The target is DprA-like DNA processing chain A from Actinomycetes.

Target sequence: MADRPYRVLVTGSRDWDDERLVRRELARVWNDVRNPIIIVHGACPRGADRHAAQWVRDWPATGLGGVTEEAHPANWSLNGKRAGFIRNAQMVNLGADVCLAFIKNGSRGASHTAALAEQAGIPVRRWTA

Starting minibinder: MLDRLLREVEGMPARRAFLAAYNYLIDGGIIEQAHARAARIVRRARRIANGEPDDPEDRRDDQ

Here is the predicted structure of the unmutated complex.
Amino acid sequence: MADRPYRVLVTGSRDWDDERLVRRELARVWNDVRNPIIIVHGACPRGADRHAAQWVRDWPATGLGGVTEEAHPANWSLNGKRAGFIRNAQMVNLGADVCLAFIKNGSRGASHTAALAEQAGIPVRRWTA
Amino acid sequence: MLDRLLREVEGMPARRAFLAAYNYLIDGGIIEQAHARAARIVRRARRIANGEPDDPEDRRDDQ
Repeated sequence: MADRPYRVLVTGSRDWDDERLVRRELARVWNDVRNPIIIVHGACPRGADRHAAQWVRDWPATGLGGVTEEAHPANWSLNGKRAGFIRNAQMVNLGADVCLAFIKNGSRGASHTAALAEQAGIPVRRWTA
Repeated sequence: MLDRLLREVEGMPARRAFLAAYNYLIDGGIIEQAHARAARIVRRARRIANGEPDDPEDRRDDQ
């Protein structure tokens, strides 16, 4: 029960609209891994990050515990228009046990993050729309 | 269809029962409060399996 939390990196397009899919897959990971899980995401107020964050924030209503969030907002004031890519690389560099990628219309940011995760040896599960 | 779900999940471990109930709600378009509703479905199924009385709190979603 005191095992290291399982890190789930969520990346996805800001315009990912299939919220049900994101919620279903997060619940599936929770069921499969048995450990406490941390949902790692980029804190984007829309898209897959939004859906994942809301899923975590809804989790206490289950009474089950074992789900937390690690949000990584981009620093736009420091890094300008590259801030999102820099933040995504930082998240991958922190490591994850699995990456869930929700990519709409070949989103460059989400696609790049998924590729970085693959290069780092992180298993990637990918959905496209 | 809820009655079938209750019977299906009563024999499952708790984590699988929750997942099945949650997916049932999500597939049916229930996103708001789906976590809480799924938890109530599982508790209700457990009481039925144990021969226990129904809890009005767990029925509030039946409307």

All structures and outcomes here are computed, with a prediction rather than an experiment settling each comparison.

## Mutant 1

What happens when the binder takes Arg15 to Met and Asn23 to Gln in helix 2, plus Ala36 to Arg in helix 3?

Prediction: It comes out behind the starting design, which remains the current lead. Arg15 hydrogen-bonds to the backbone of target Trp30, something a methionine side chain cannot do, while Asn23 and Ala36 only graze the target. The mutant has no reliable pose, so blaming that bond is an inference.

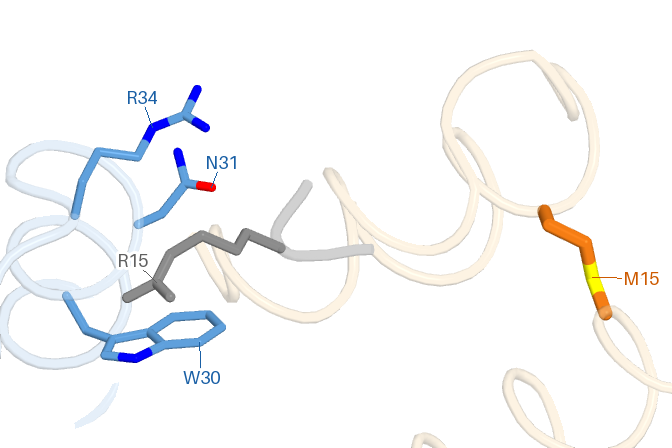
Arg15 to Met, overlaid on the lead's pose, with the old side chain gray, the new one orange, and target Trp30, Asn31 and Arg34 blue. Here and below, any dashes link polar atoms that lie close in one sampled model; the text counts only contacts that most of the models share.

## Mutant 2

How does the binder fare with Arg15 to Gln, plus Ala36 to Gly and Ala39 to Leu in helix 3?

Prediction: This is a poorer predicted binder, and its placement is uncertain. Glutamine removes the charge beside target Trp30, glycine may loosen the helix, and leucine may crowd target Thr62, where the small Ala39 rests.

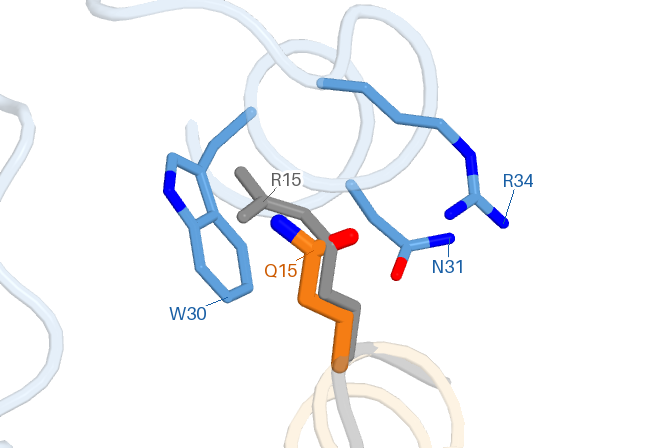
Arg15 to Gln beside target Trp30, Asn31 and Arg34.

## Mutant 3

What follows from Asp27 to Glu in helix 2, together with Ala39 to Leu?

Prediction: The calculation disfavors the pair. Binder Asp27 forms a salt bridge with target Arg24. Glutamate keeps the charge but reaches farther, so either its geometry or the leucine's bulk could be responsible.

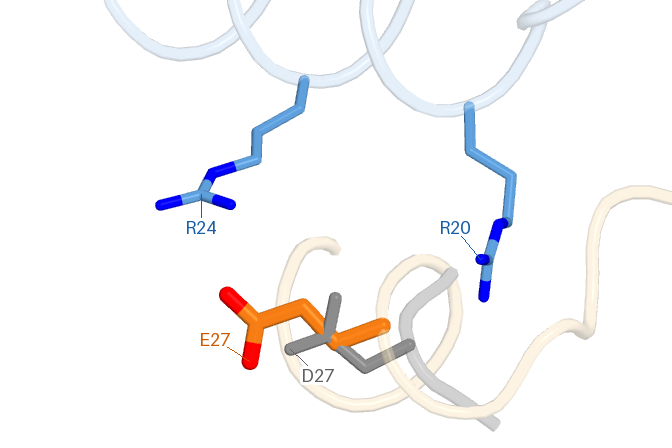
Asp27 to Glu near target Arg20 and Arg24.

## Mutant 4

What do His35 to Tyr and Ala36 to Asn do in helix 3?

Prediction: The mutant comes out behind. Binder His35 hydrogen-bonds to target Trp55 and nestles among Trp55, Asp58, Trp59 and Thr62. The larger tyrosine ring may fit poorly, though no dependable pose confirms this.

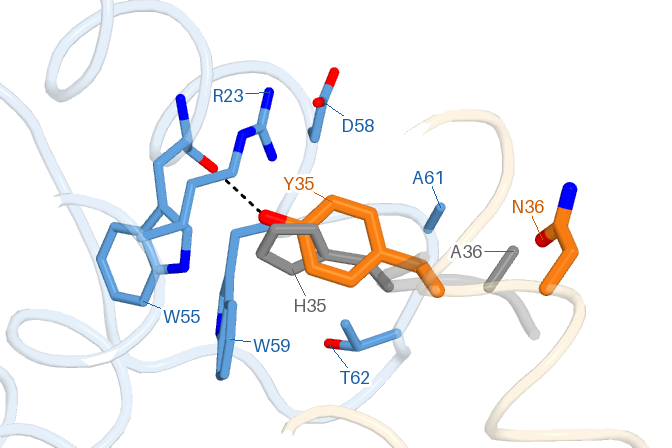
His35 to Tyr and Ala36 to Asn, facing target Trp55, Trp59, Ala61 and Thr62.

## Mutant 5

How do Arg16 to Ser and Asp27 to Gln, both in helix 2, compare with the lead?

Prediction: They make a poorer predicted binder. Neutral glutamine cannot keep the salt bridge to target Arg24. Binder Arg16 bonds to target Asn31 through its backbone, which serine could also do, so the lost bridge is the simpler guess.

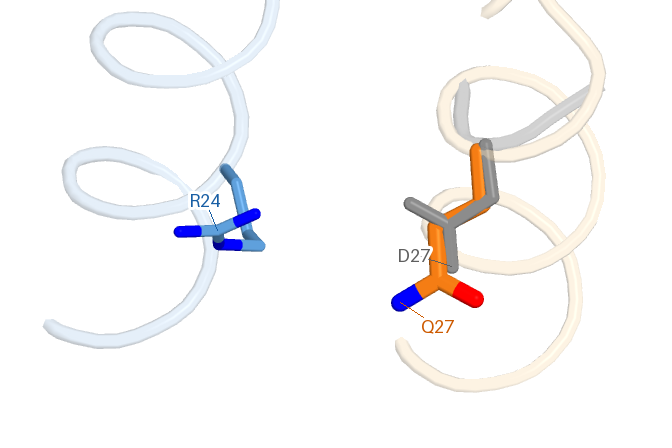
Asp27 to Gln beside target Arg24.

## Mutant 6

What if helix 2 carries Phe18 to Leu and Asn23 to Ser?

Prediction: This mutant is disfavored. Binder Phe18 lies against target Trp30, Trp59, Thr62 and Leu64, a largely hydrophobic patch that leucine probably fills less fully. The serine's effect cannot be separated out.

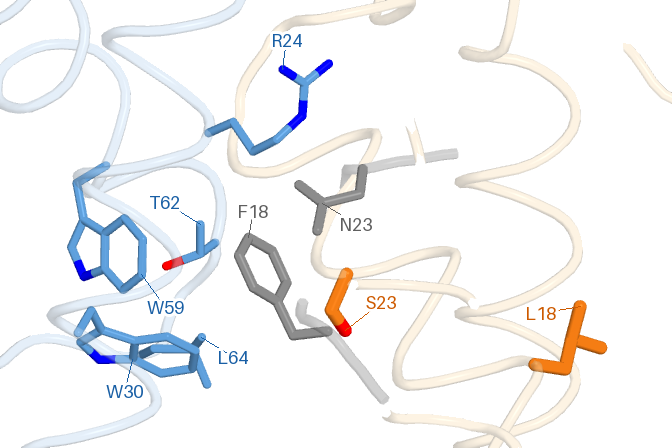
Phe18 to Leu and Asn23 to Ser, overlaid on the lead's pose near target Arg24, Trp30, Trp59 and Leu64.

## Mutant 7

What comes of Asp27 to Glu, Ile31 to Lys in the loop after helix 2, and Ala36 to Val?

Prediction: The combination falls behind, with no settled pose. Binder Ile31 leans on target Glu19, Arg20 and Arg23, and those arginines might repel a lysine.

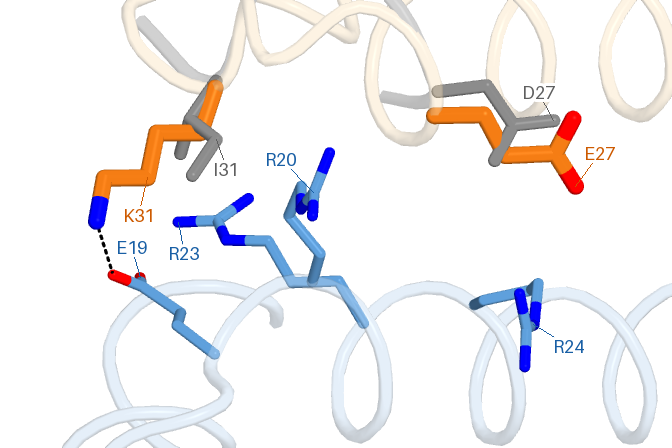
Ile31 to Lys and Asp27 to Glu near target Glu19, Arg20, Arg23 and Arg24.

## Mutant 8

How does the design respond to Phe18 to His and Ala36 to Leu?

Prediction: It becomes a poorer predicted binder. Histidine keeps a ring but is more polar, plausibly a weaker match for target Trp30 and Trp59. Leucine also adds bulk near target Ala61.

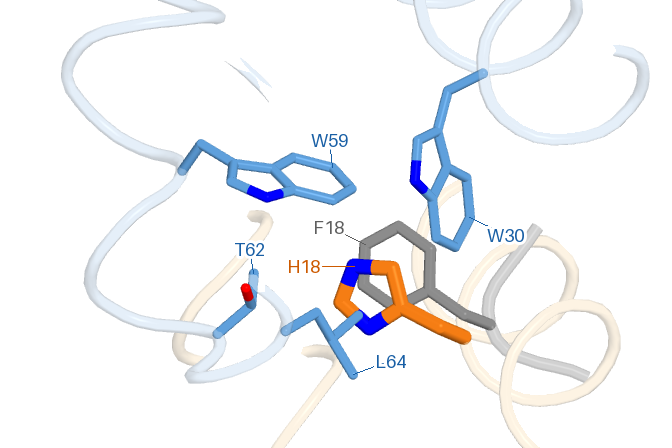
Phe18 to His among target Trp30, Trp59, Thr62 and Leu64.

## Mutant 9

What is the effect of Asp27 to Thr with His35 to Leu?

Prediction: The calculation disfavors it and cannot place it reliably. Threonine lacks the charge that pairs with target Arg24, and branched leucine may not match the space histidine occupies beside target Trp55.

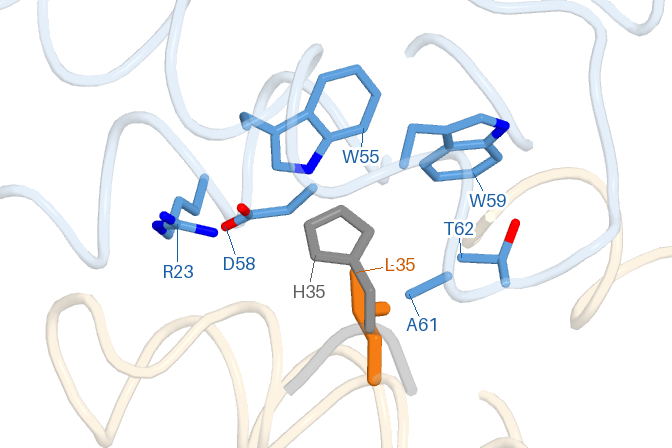
His35 to Leu, overlaid on the lead's pose by target Trp55, Asp58, Trp59 and Thr62.

## Mutant 10

Where do Arg15 to Ile and His35 to Lys leave the binder?

Prediction: It comes out behind. Isoleucine's side chain cannot hydrogen-bond to the backbone of target Trp30. Lysine brings a full charge between the target's Trp55 and Trp59, which may be costly despite nearby Asp58.

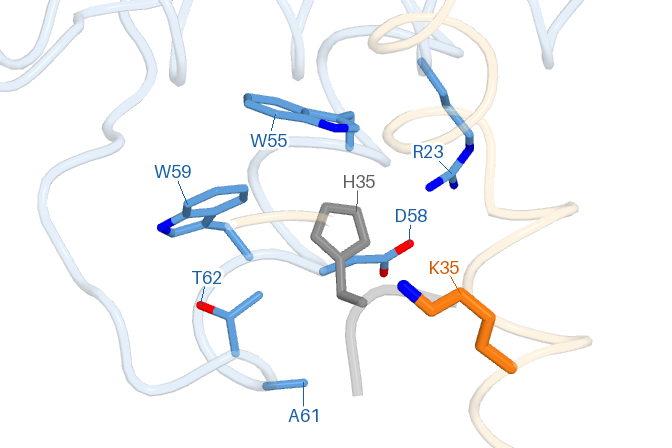
His35 to Lys, overlaid on the lead's pose by target Trp55, Asp58 and Trp59.

## Mutant 11

What about Leu19 to Gly in helix 2, with Ile31 to Asp and His35 to Glu?

Prediction: The result is a poorer predicted binder. Glycine removes the side chain lying against target Ala27, Arg28 and Asn31, while two other packing positions become acidic. Any of these could unsettle the interface.

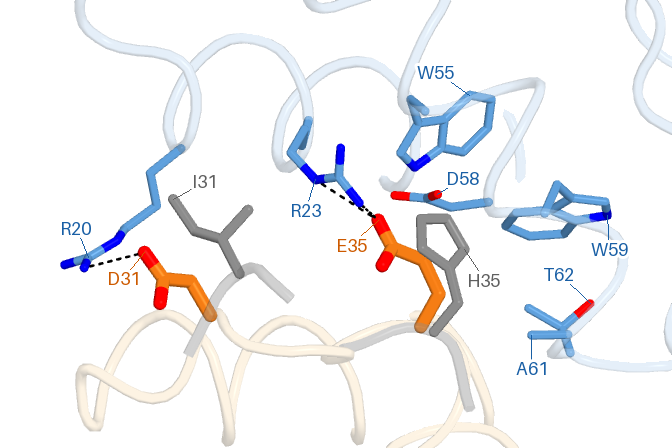
His35 to Glu and Ile31 to Asp near target Arg20, Arg23, Trp55 and Asp58.

## Mutant 12

What happens with Arg15 to Lys and Ile26 to Leu, both in helix 2?

Prediction: This mutant comes out far ahead and becomes the current lead. Arg15 sits near the like-charged target Arg34. Lys15 avoids that contact, keeps the bond to the target's Trp30 backbone, and adds hydrogen bonds to its Val33 backbone and Asn35. Leu26 still rests on target Arg23 and Arg24, and its backbone now bonds to Arg20. Better hydrogen bonding and less repulsion may explain the gain, but neither substitution is isolated.

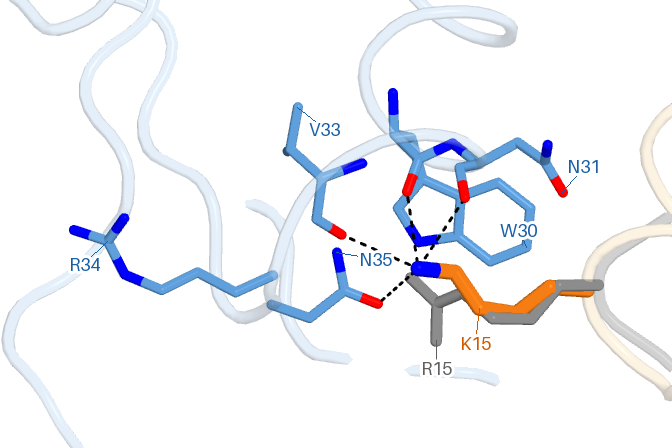
Arg15 to Lys among target Trp30, Asn31, Val33, Arg34 and Asn35.

## Mutant 13

How does the new lead respond to Lys15 to Tyr, Ile31 to Tyr and His35 to Asn?

Prediction: The mutant is strongly disfavored, with no trustworthy pose. Tyr15 is unlikely to reproduce lysine's hydrogen bonds, Tyr31 adds bulk by target Arg20, and Asn35 offers less surface to the target's tryptophans.

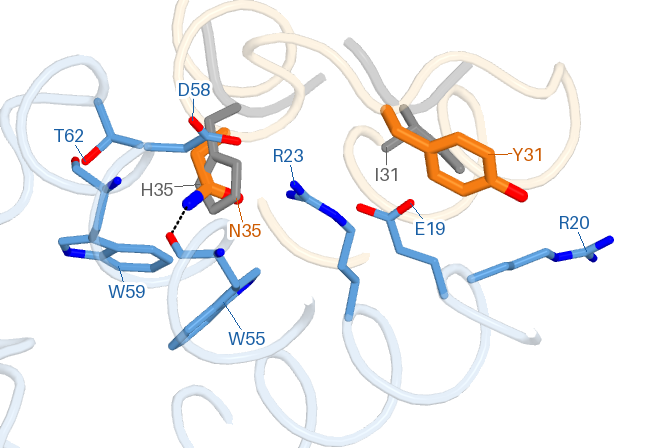
His35 to Asn and Ile31 to Tyr near target Arg20, Arg23, Trp55 and Trp59.

## Mutant 14

What do Lys15 to Leu, His35 to Lys and Ala36 to Gly produce?

Prediction: They give a much poorer predicted binder. Leucine lacks the amino group that reaches the target backbone. A charge beside target Trp55 and a more flexible helix 3 may add to the cost.

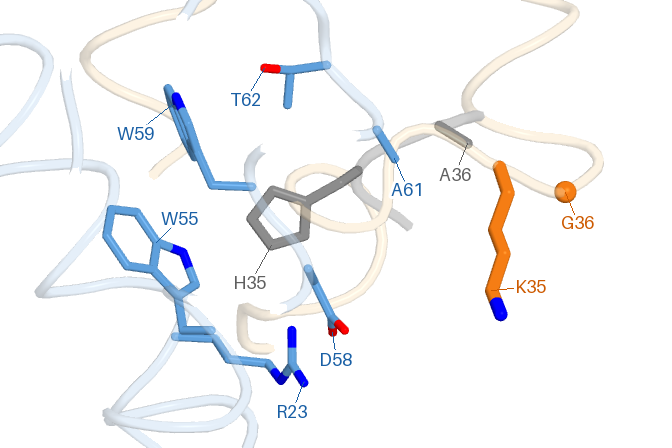
His35 to Lys and Ala36 to Gly, overlaid on the lead's pose by target Trp55, Trp59 and Ala61.

## Mutant 15

What if Leu26 to Ile, a return to the starting residue, accompanies His35 to Asn?

Prediction: The pair lands far behind, so Lys15 does not secure the interface by itself. The cause could be altered packing on target Arg23 and Arg24, the missing ring beside target Trp55, or both.

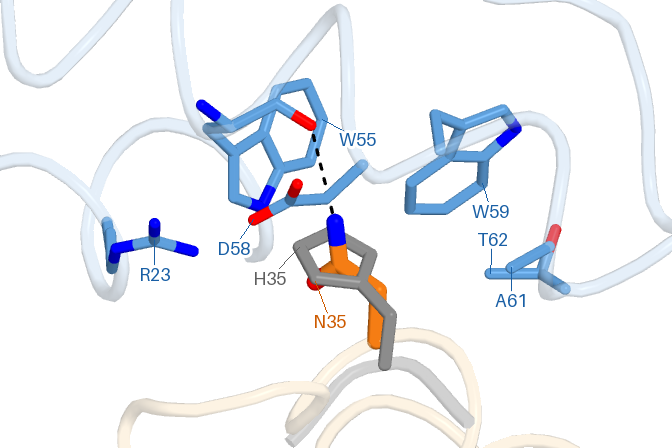
His35 to Asn facing target Trp55, Asp58, Trp59 and Thr62.

## Mutant 16

How does the binder fare with Asn23 to Val and His35 to Met?

Prediction: It is a better predicted binder and takes over as the current lead. Met35 gives up the hydrogen bond to target Trp55 but still touches Trp55, Asp58, Trp59 and Thr62, suggesting that fit matters more than that bond. Its flexible, unbranched, nonpolar chain may suit the tryptophans. Val23, like the asparagine, only brushes target Arg24, but may share the credit.

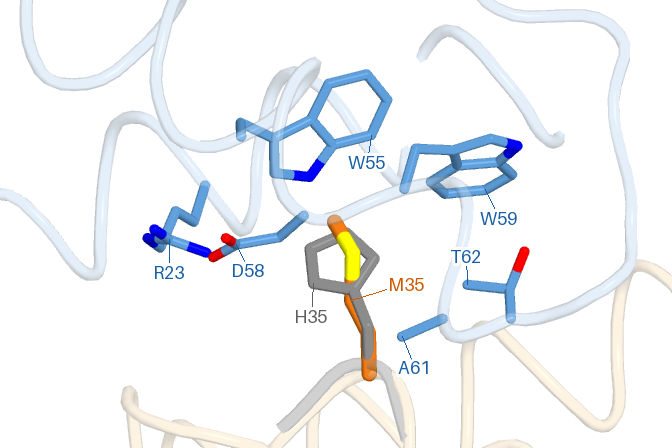
His35 to Met facing target Trp55, Asp58, Trp59 and Thr62.

## Mutant 17

What follows from Lys15 to Glu with Asp27 to Glu?

Prediction: The calculation heavily disfavors this mutant. In the lead, Lys15 donates hydrogen bonds to the backbone of target Trp30, Asn31 and Val33, whose carbonyls would probably repel glutamate. The longer Glu27 may also strain the bridge to target Arg24.

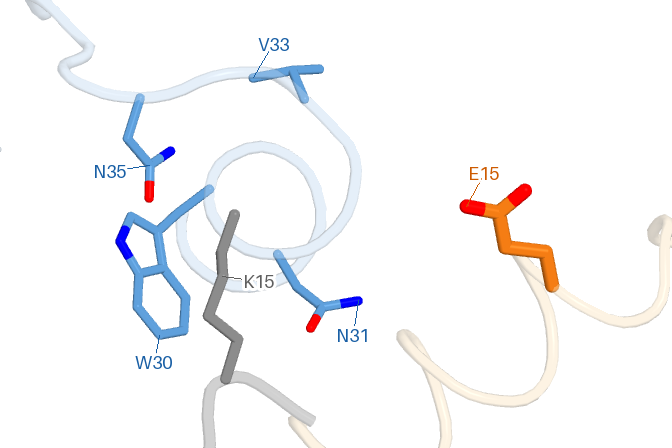
Lys15 to Glu, overlaid on the lead's pose by target Trp30, Asn31, Val33 and Asn35.

## Mutant 18

What comes of Leu6 to Ile in helix 1, Ala14 to Pro in helix 2 and Ile48 to Arg in helix 3?

Prediction: The trio is favored and becomes the current lead. None of these positions touches the target steadily, before or after, so the contacts do not explain the gain.

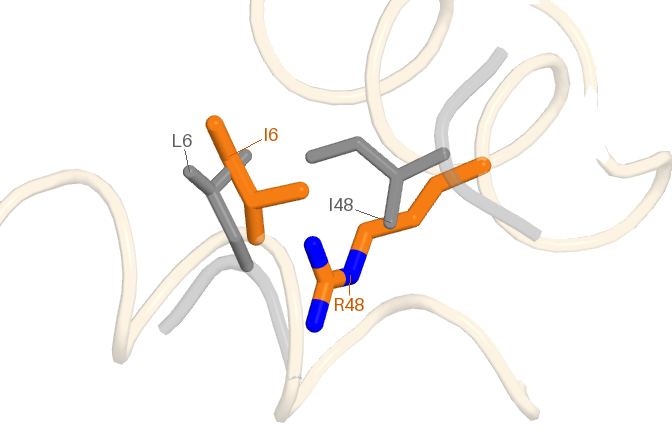
Leu6 to Ile and Ile48 to Arg, with no target residue near enough to draw.

## What the target wants

Mutant 18 is the best design overall, far ahead of the start in the prediction and with a confidently modelled interface. It carries Leu6 to Ile, Ala14 to Pro, Arg15 to Lys, Asn23 to Val, Ile26 to Leu, His35 to Met and Ile48 to Arg.

Final sequence: MLDRLIREVEGMPPKRAFLAAYVYLLDGGIIEQAMARAARIVRRARRRANGEPDDPEDRRDDQ

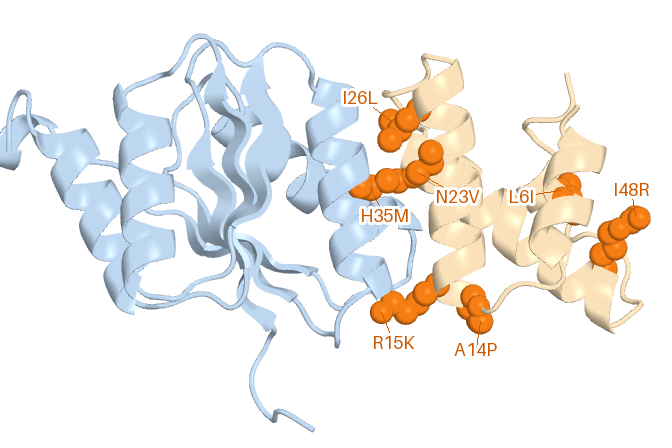
The final complex, with the target pale blue, the binder pale orange and the side chains that differ from the start as orange spheres.

The predictions favor a largely nonpolar binder face. Phe18 and Met35 cover the target's patch around Trp30, Trp55 and Trp59, with the binder's small Ala39 against target Thr62. Binder Leu19, Tyr22, Val23, Leu26 and Ile31 line the target helix from Glu19 to Asn31.

The favored polar anchors are lysine at binder position 15, donating hydrogen bonds to the target backbone, and aspartate at 27, pairing with target Arg24. Binder Tyr22 also bonds to target Arg23, and the Arg16 backbone to target Asn31.

The calculation disfavors mutants that remove the positive charge at 15, replace Asp27 even with glutamate, shrink Phe18 or Leu19, enlarge Ala39, or put a charge at 31 or 35. Tyrosine, leucine and asparagine at 35 also appear only in disfavored mutants. Because every mutant combines substitutions, these preferences for individual positions remain inferences.